Engineer: The target is the ferredoxin component of naphthalene 1,2-dioxygenase: MSWIGVCDAEQVQEDFPYSGNIDGKEIGIYLIDGEYYALEDVCPHAYALLSQGFVEDGKVECPLHEAVFDVKTGQCLHGPGGRNLNRYPVRVYDNQIQITFIEENVA

The starting antibody Fv is: VH: QVQLVQSGAEVKKPGASVKVSCKASGYTFTDYFMHWVRQAPGQGLEWMGYIMISRGRTKYAQNFQDRVTMTRDTSISTAYMELSRLRSDDTAVYYCARSFEGGLALVMPYWGQGTTVTVSS VL: DIVMSQSPSSLSASVGDRVTITCKSSQSLYIPVFKGNSLAWYQQKPGKSPKLLIYWADKLESGVPDRFSGSGSGTDFTLTISSLQPEDFATYYCQQFLSNATFGQGTKLEIK

Modelled complex:
Amino acid sequence: MSWIGVCDAEQVQEDFPYSGNIDGKEIGIYLIDGEYYALEDVCPHAYALLSQGFVEDGKVECPLHEAVFDVKTGQCLHGPGGRNLNRYPVRVYDNQIQITFIEENVA
Amino acid sequence: QVQLVQSGAEVKKPGASVKVSCKASGYTFTDYFMHWVRQAPGQGLEWMGYIMISRGRTKYAQNFQDRVTMTRDTSISTAYMELSRLRSDDTAVYYCARSFEGGLALVMPYWGQGTTVTVSS
Amino acid sequence: DIVMSQSPSSLSASVGDRVTITCKSSQSLYIPVFKGNSLAWYQQKPGKSPKLLIYWADKLESGVPDRFSGSGSGTDFTLTISSLQPEDFATYYCQQFLSNATFGQGTKLEIK
């Protein structure tokens, strides 16, 4: 399991998630009630970045359509298609947000 | 043809509030975002935030988060920006700007004529 | 916030000259799934509203003369005017649109 540095913790704000490309994947980092969460950033319904949308009450709304996702779980709450977002383990180490893409089936 | 027509110039004292209007025509008002951008005299452009017209959802730049309110009235195709607790360094031209079509919510092809707000004691 | 730095701050050139203006961002603006860079260029003449010239770093907005072009990728971007015209006297701004909207400080172009 390898941890990949993403950004400084201060770059993530409750109304402004971090958006960036990490190893070829578009990743959004959210701050909800003092905790950090990492989700895929491309809306599965349309070519839009979720981090450019609206964060409220632990949910993110796609800026293009009415798709809504639970930030903590990645669960699709509303929207066409219904697919959940991929989520990634996240930690804070030396004031840096880090994630891993390693699958749940670690030996 | 797309037009954004803003309210007239305002002169305010420190501590007051200002509310600028932006009347849209020539397109389906609810299909787009409206941005607000300001420019102090001799300075560059400063993004203040945007509103999704259809649902009234807003996103404000960090520096304005506690002082700005963006609203709209879809029955008259008009967007509003209100800035409270004005200071002399809020003296600027304030622009509304409409988003691009589709998924380019942060690109601004159409701009209002600007509204000059002067804050002086 | 993503910081946008333009250079030069100002320049003077003659009609017919080729002019380049650069813009640098504090993080990559490239989005692989869209195969595009989230950068736009605007022109602003004195007393007028900004005008969109270019989006996706190299896409010319409708009605913009083809003497304007954009290039670059990642963190380094260039606006080029291939043959300067008298009406091109203006200030030019780059703007990132990856997250919020951050503008460069502007480049003032003066005609000799």

Where do they meet?

Analyst: Heavy-chain residues carry H:, light-chain residues L: and target residues no prefix, with each chain numbered sequentially. CDR-H2 covers Phe54 and pairs arginines with Glu56, Glu61 and Glu66. CDR-H3 and CDR-L3 meet Gln52, while CDR-L1 lies against Asn21, Glu26 and Tyr47. All structures and changes in binding here come from computation, not measurement. Each variant builds on the reference, the best design so far.

Engineer: What does arginine in place of L:Phe34 do?

Analyst: It is predicted to weaken binding greatly. The phenylalanine rests against Tyr47, Ala48 and Leu49, a largely nonpolar patch that probably suits a ring better than a charge. The variant has no reliable pose.

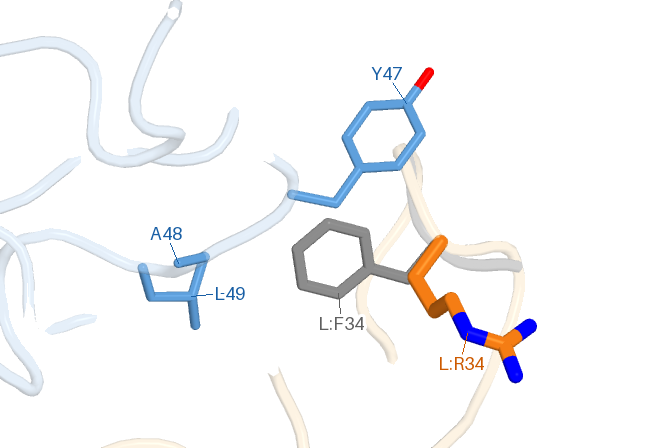
Arginine in place of L:Phe34, overlaid on the reference pose, with the old side chain gray, the new orange, and target Tyr47, Ala48 and Leu49 blue. Here and below, any dashes link polar atoms that lie close in one sampled model; some don't hold up in repeat predictions, and the text doesn't count them.

Engineer: Tyrosine in place of H:Arg57, with tryptophan in place of L:Gln27?

Analyst: That comes out far behind in the prediction, with its placement uncertain. H:Arg57 lies against Phe54 and forms salt bridges to Glu56 and Glu61, which tyrosine cannot make. L:Gln27 hydrogen-bonds to the Ser19 backbone, so either mutation could be costly.

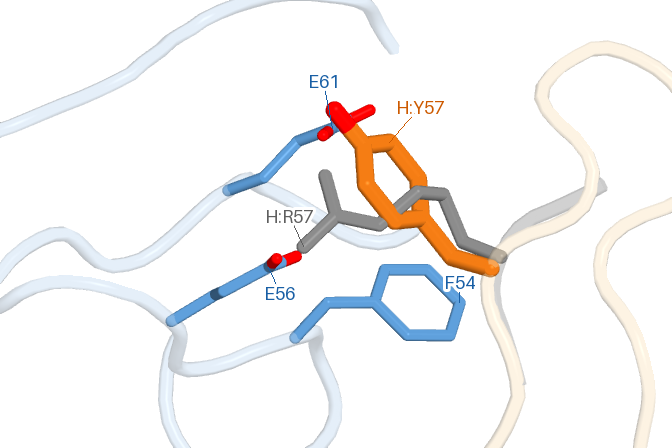
Tyrosine in place of H:Arg57, overlaid on the reference pose beside Phe54, Glu56 and Glu61.

Engineer: Aspartate in place of H:Arg55, and methionine in place of L:Asn100?

Analyst: Expected affinity falls sharply. H:Arg55 pairs with Glu61 and Glu66, which would plausibly repel aspartate. L:Asn100's contact with Phe16 may also suffer, but no dependable structure emerges.

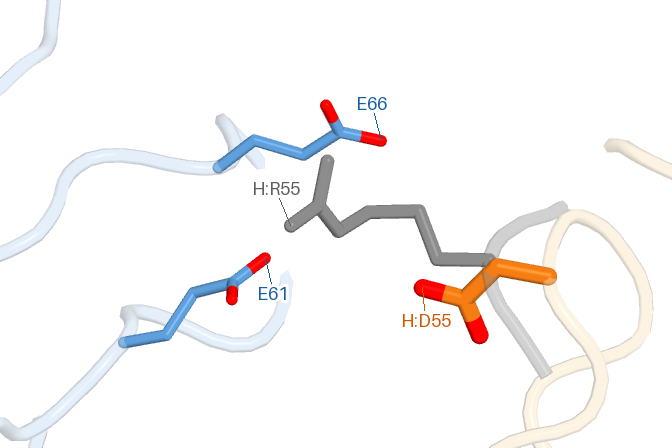
Aspartate in place of H:Arg55, with Glu61 and Glu66.

Engineer: How about glutamine in place of H:Lys59, alanine in place of L:Gln27 and tyrosine in place of L:Ser99?

Analyst: A much poorer predicted binder, whose contacts are unresolved. H:Lys59 touches Phe16 and bonds to the Ser51 and Gly53 backbones. Alanine cannot reproduce the glutamine's bond to Ser19, and tyrosine might crowd Gln52, which the serine only grazes.

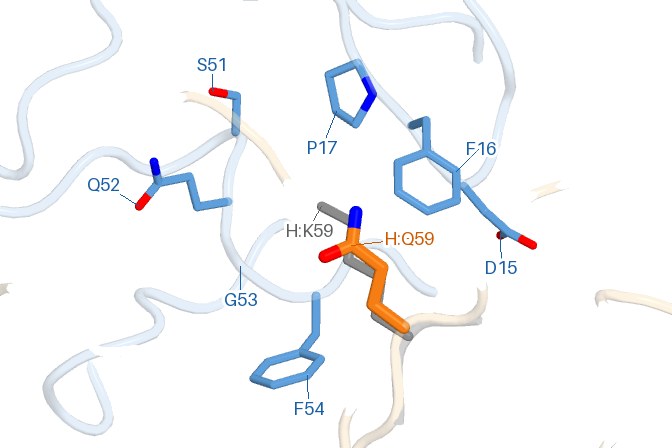
Glutamine in place of H:Lys59, overlaid on the reference pose near Phe16, Ser51 and Gly53.

Engineer: Lysine in place of H:Arg55, leucine in place of L:Ile31 and aspartate in place of L:Phe34?

Analyst: Together they are predicted to weaken binding severely, leaving no trustworthy pose. Lysine preserves the charge facing Glu61 and Glu66, and leucine the hydrocarbon beside Glu26. Aspartate against the Tyr47 patch is my main suspect, though it is not isolated.

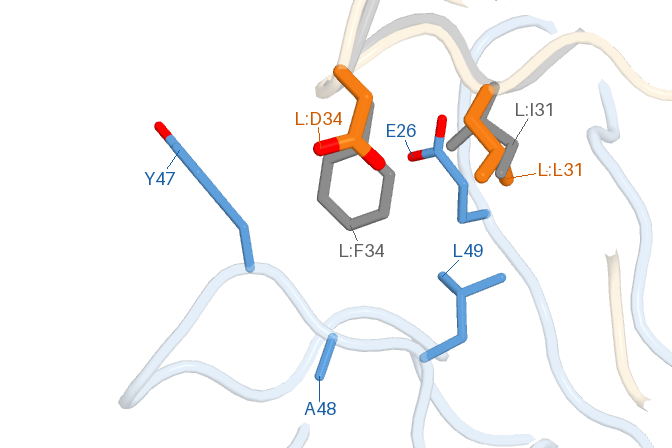
Aspartate in place of L:Phe34 and leucine in place of L:Ile31, overlaid on the reference pose near Glu26, Tyr47 and Leu49.

Engineer: Lysine in place of H:Arg57, histidine in place of L:Ile31 and arginine in place of L:Val33?

Analyst: This variant comes out behind in the prediction. The mutations may disturb the bridges to Glu56 and Glu61, or CDR-L1's fit against Glu26 and Val42, but the new arrangement is too uncertain to tell.

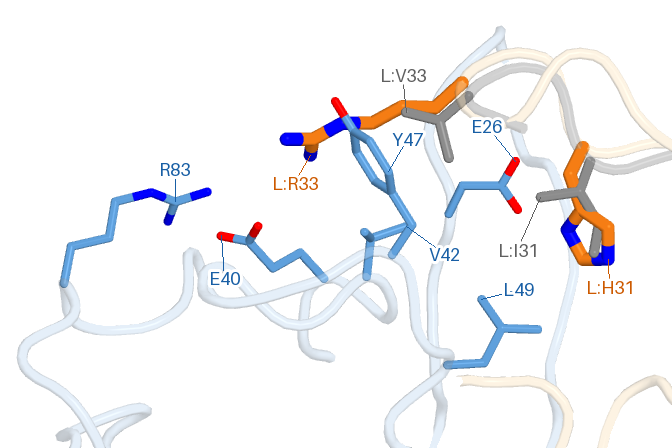
Arginine in place of L:Val33 and histidine in place of L:Ile31, with Glu26, Val42 and Tyr47.

Engineer: Histidine in place of L:Tyr30, plus isoleucine in place of L:Val33?

Analyst: Predicted binding is about level, so the start remains the reference. Either residue at L:30 only brushes Asn21. Isoleucine reaches Tyr47 but gives up valine's contacts with Val42 and Glu26, including a backbone hydrogen bond, perhaps an even trade.

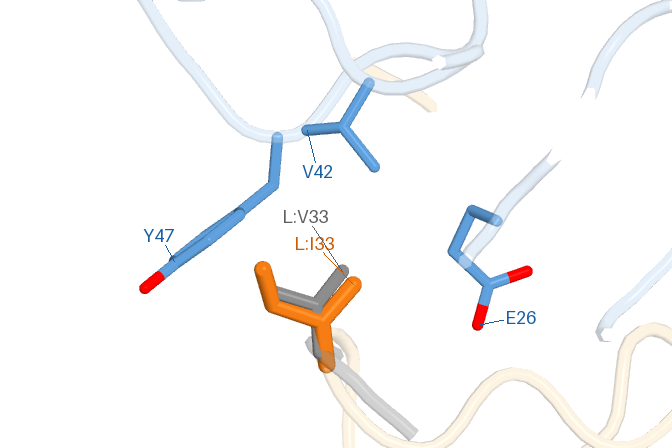
Isoleucine in place of L:Val33, with Glu26, Val42 and Tyr47.

Engineer: Aspartate in place of H:Gly103, and serine in place of L:Pro32?

Analyst: The pair is expected to enhance affinity and enters the reference. Proline simply leans on Asn21, whereas serine hydrogen-bonds to Asn21 and Glu26 and adds a backbone bond to Glu26. Contact with Leu49 passes from L:Phe34 to L:Ile31. H:103 stays marginal to Tyr47 and Leu64, making serine the likelier, though unproven, contributor.

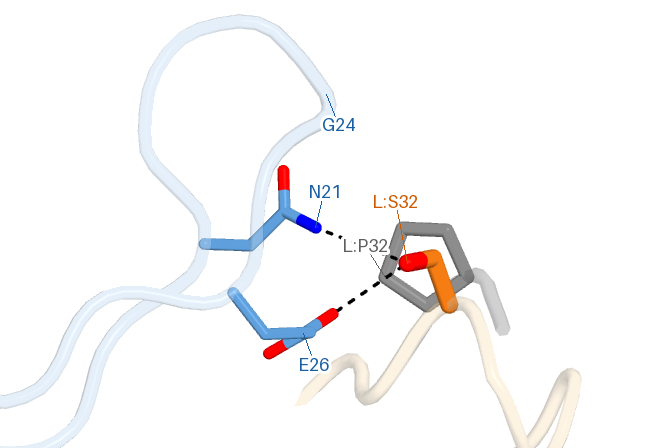
Serine in place of L:Pro32, with Asn21, Gly24 and Glu26.

Engineer: What about arginine in place of L:Leu98?

Analyst: It is predicted to strengthen binding and is carried forward. Arginine keeps leucine's contact with Ser19 and backbone bond to Gln52, adding a hydrogen bond to Ser19, contact with Gly20 and a salt bridge to Glu26. Its reach and charge apparently outweigh the loss of L:Phe97's backbone bond to Gln52.

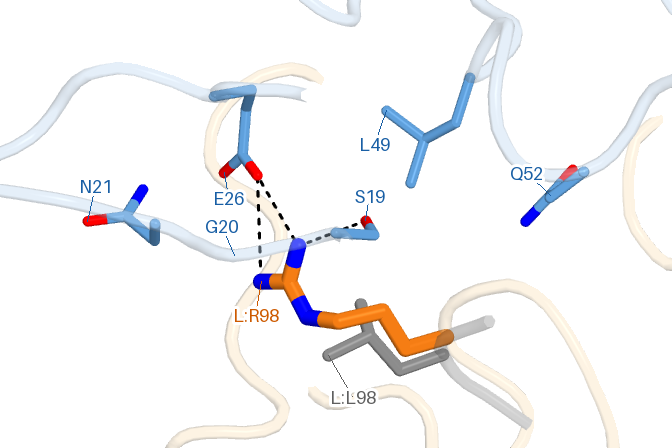
Arginine in place of L:Leu98, with Ser19, Gly20, Glu26 and Gln52.

Engineer: And arginine in place of H:Thr58?

Analyst: Expected affinity hardly moves, and the reference stands. Both side chains merely skim Phe54, and the added charge finds no partner.

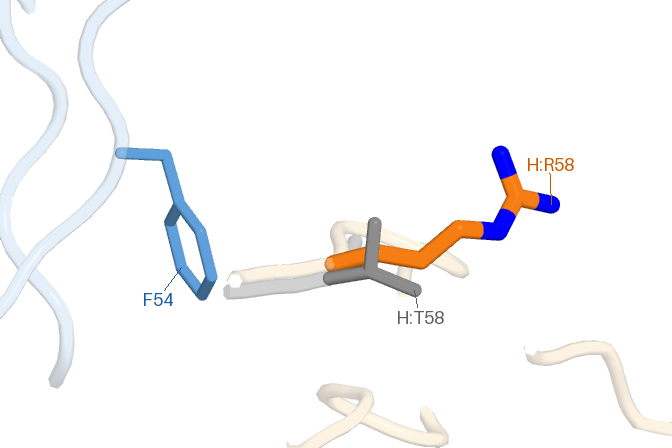
Arginine in place of H:Thr58, with Phe54.

Engineer: Tyrosine in place of both H:Arg57 and L:Ser32, with proline in place of L:Ser99?

Analyst: That is a far poorer predicted binder, with no settled pose. It removes the charge facing Glu56 and Glu61 and the small hydroxyl side chain bonded to Glu26. Proline might also distort CDR-L3 where serine meets Ser51.

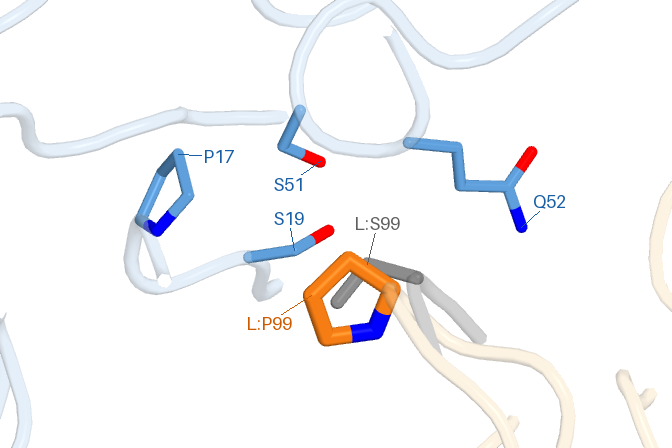
Proline in place of L:Ser99, with Ser51 and Gln52.

Engineer: Glutamine in place of H:Met52, and arginine in place of L:Ile31?

Analyst: They are expected to reduce affinity. Glutamine retains the Phe54 contact and bonds to the Pro63 backbone. Arginine retains Leu49, bridges to Glu26 and bonds to the Tyr47 backbone. Neighbours lose contacts with Phe54 and Val42 while gaining others, so the contacts don't clearly explain the result.

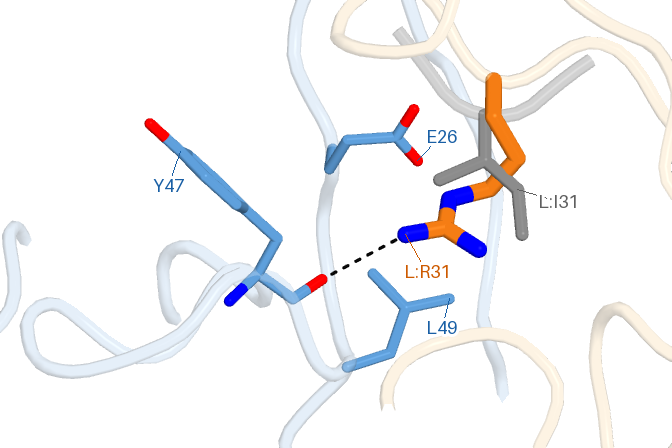
Arginine in place of L:Ile31, with Glu26, Tyr47 and Leu49.

Engineer: Leucine in place of H:Thr58, asparagine in place of H:Gly102 and isoleucine in place of H:Ala105?

Analyst: This variant comes out ahead in the prediction and becomes the reference. Alanine has no steady contact, but isoleucine settles against Pro63, as H:Phe33 now does too. H:58 and H:102 remain peripheral to Phe54 and Leu64 respectively. Nonpolar contact around Pro63 may explain the gain, though no mutation is isolated.

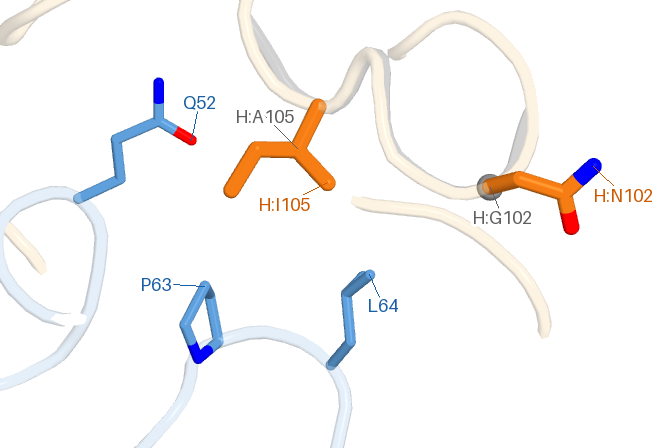
Isoleucine in place of H:Ala105 and asparagine in place of H:Gly102, with Gln52, Pro63 and Leu64.

Engineer: Threonine in place of L:Ser32, with asparagine in place of L:Arg98?

Analyst: Predicted binding weakens. Asparagine still bonds to Ser19 and Gln52 but lacks the Glu26 salt bridge. Threonine keeps the Asn21 bond and adds one to the Gly24 backbone, yet holds Glu26 only through its own backbone. Both plausibly loosen the grip on Glu26.

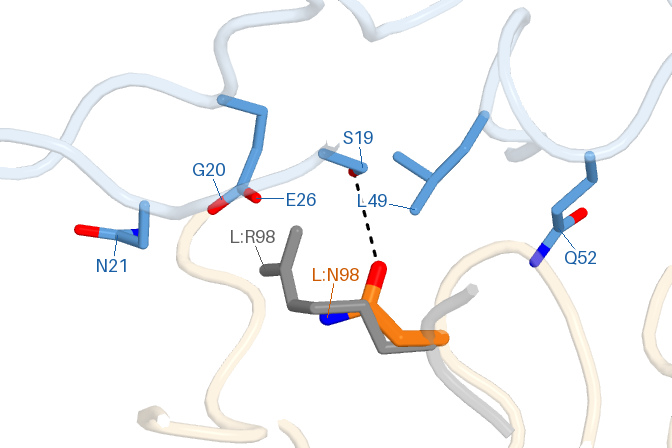
Asparagine in place of L:Arg98, with Ser19, Glu26 and Gln52.

Engineer: Arginine in place of H:Lys59, and histidine in place of L:Arg98?

Analyst: The variant falls behind in the prediction. H:Arg59 adds a bond to the Gly53 backbone, and histidine preserves contacts with Ser19, Gly20 and Gln52. However, Glu26 loses its salt bridge and its bond from the L:Ser32 side chain, again suggesting that this carboxylate matters.

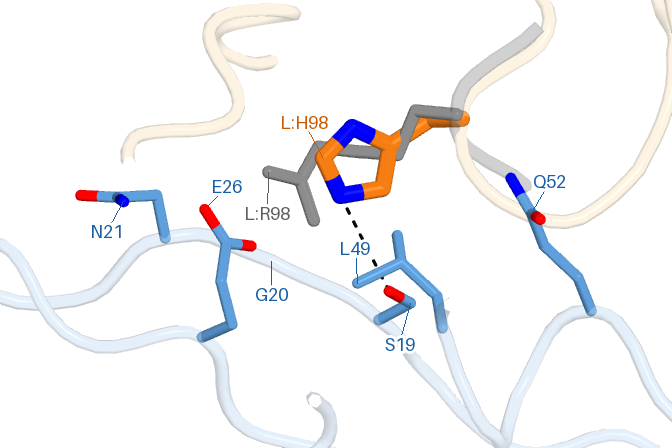
Histidine in place of L:Arg98, with Ser19, Gly20 and Glu26.

Engineer: Aspartate in place of H:Asn102?

Analyst: Predicted binding is essentially unchanged, so asparagine stays. Both residues scarcely reach Leu64, probably too remote for charge to count.

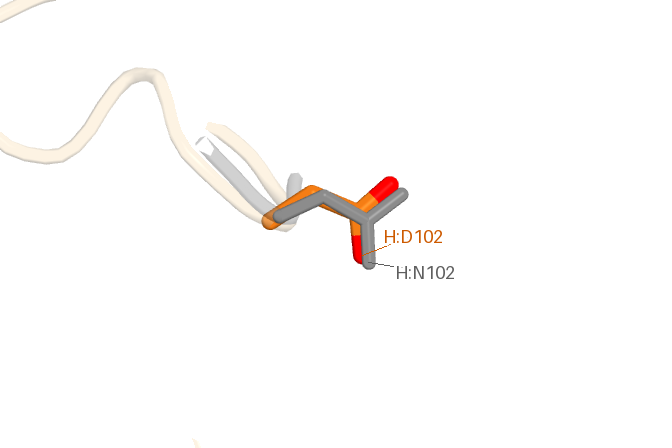
Aspartate in place of H:Asn102, with no target residue near enough to draw.

Engineer: Lysine in place of H:Arg57, methionine in place of H:Asp103 and tryptophan in place of L:Gln27?

Analyst: They are expected to reduce affinity greatly. Lysine keeps the Phe54 contact and the salt bridges, and methionine gains contact with Tyr47. Tryptophan stays against Tyr18 but loses the Ser19 backbone bond. That may contribute, though the contacts hardly explain so large a drop.

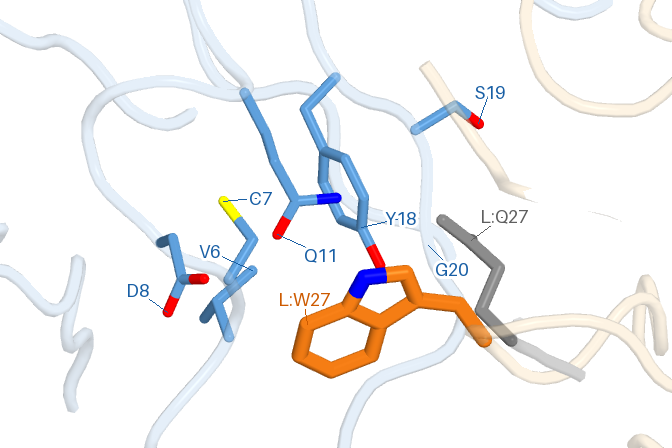
Tryptophan in place of L:Gln27, with Tyr18 and Ser19.

Engineer: Which design is best overall?

Analyst: The one carrying H:Leu58, H:Asn102, H:Asp103, H:Ile105, L:Ser32 and L:Arg98. It is a far better predicted binder than the start, with a confidently modelled interface: VH: QVQLVQSGAEVKKPGASVKVSCKASGYTFTDYFMHWVRQAPGQGLEWMGYIMISRGRLKYAQNFQDRVTMTRDTSISTAYMELSRLRSDDTAVYYCARSFENDLILVMPYWGQGTTVTVSS VL: DIVMSQSPSSLSASVGDRVTITCKSSQSLYISVFKGNSLAWYQQKPGKSPKLLIYWADKLESGVPDRFSGSGSGTDFTLTISSLQPEDFATYYCQQFRSNATFGQGTKLEIK

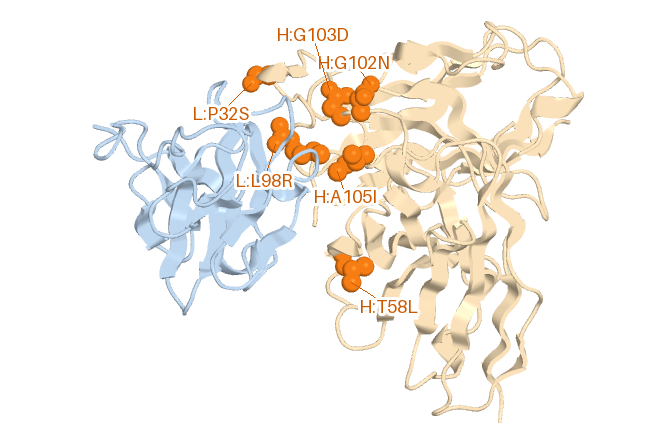
The final complex, with the target pale blue, the binder pale orange and side chains differing from the start as orange spheres.

Engineer: What does this target want from a binder?

Analyst: The predictions favor a long positive side chain at L:98 and, probably, a small hydrogen-bond donor at L:32, both engaging Glu26. They favor keeping H:Arg55 and H:Arg57 against Glu56, Glu61 and Glu66, and an aromatic L:Phe34 beside Tyr47. The best model also covers Phe54 with H:Tyr50 and H:Met52, covers Pro63 with H:Phe33 and H:Ile105, and bonds to the target backbone through H:Lys59 and L:Gln27. H:58 and H:102 look tolerant.

The clearest thing to avoid is a charge at L:34. Combined mutations also argue against removing CDR-H2's positive charges, replacing L:Gln27 or shortening L:Arg98. Extra polar bonds are no guarantee either: at H:52 and L:31, taken together, the predictions prefer the nonpolar pair.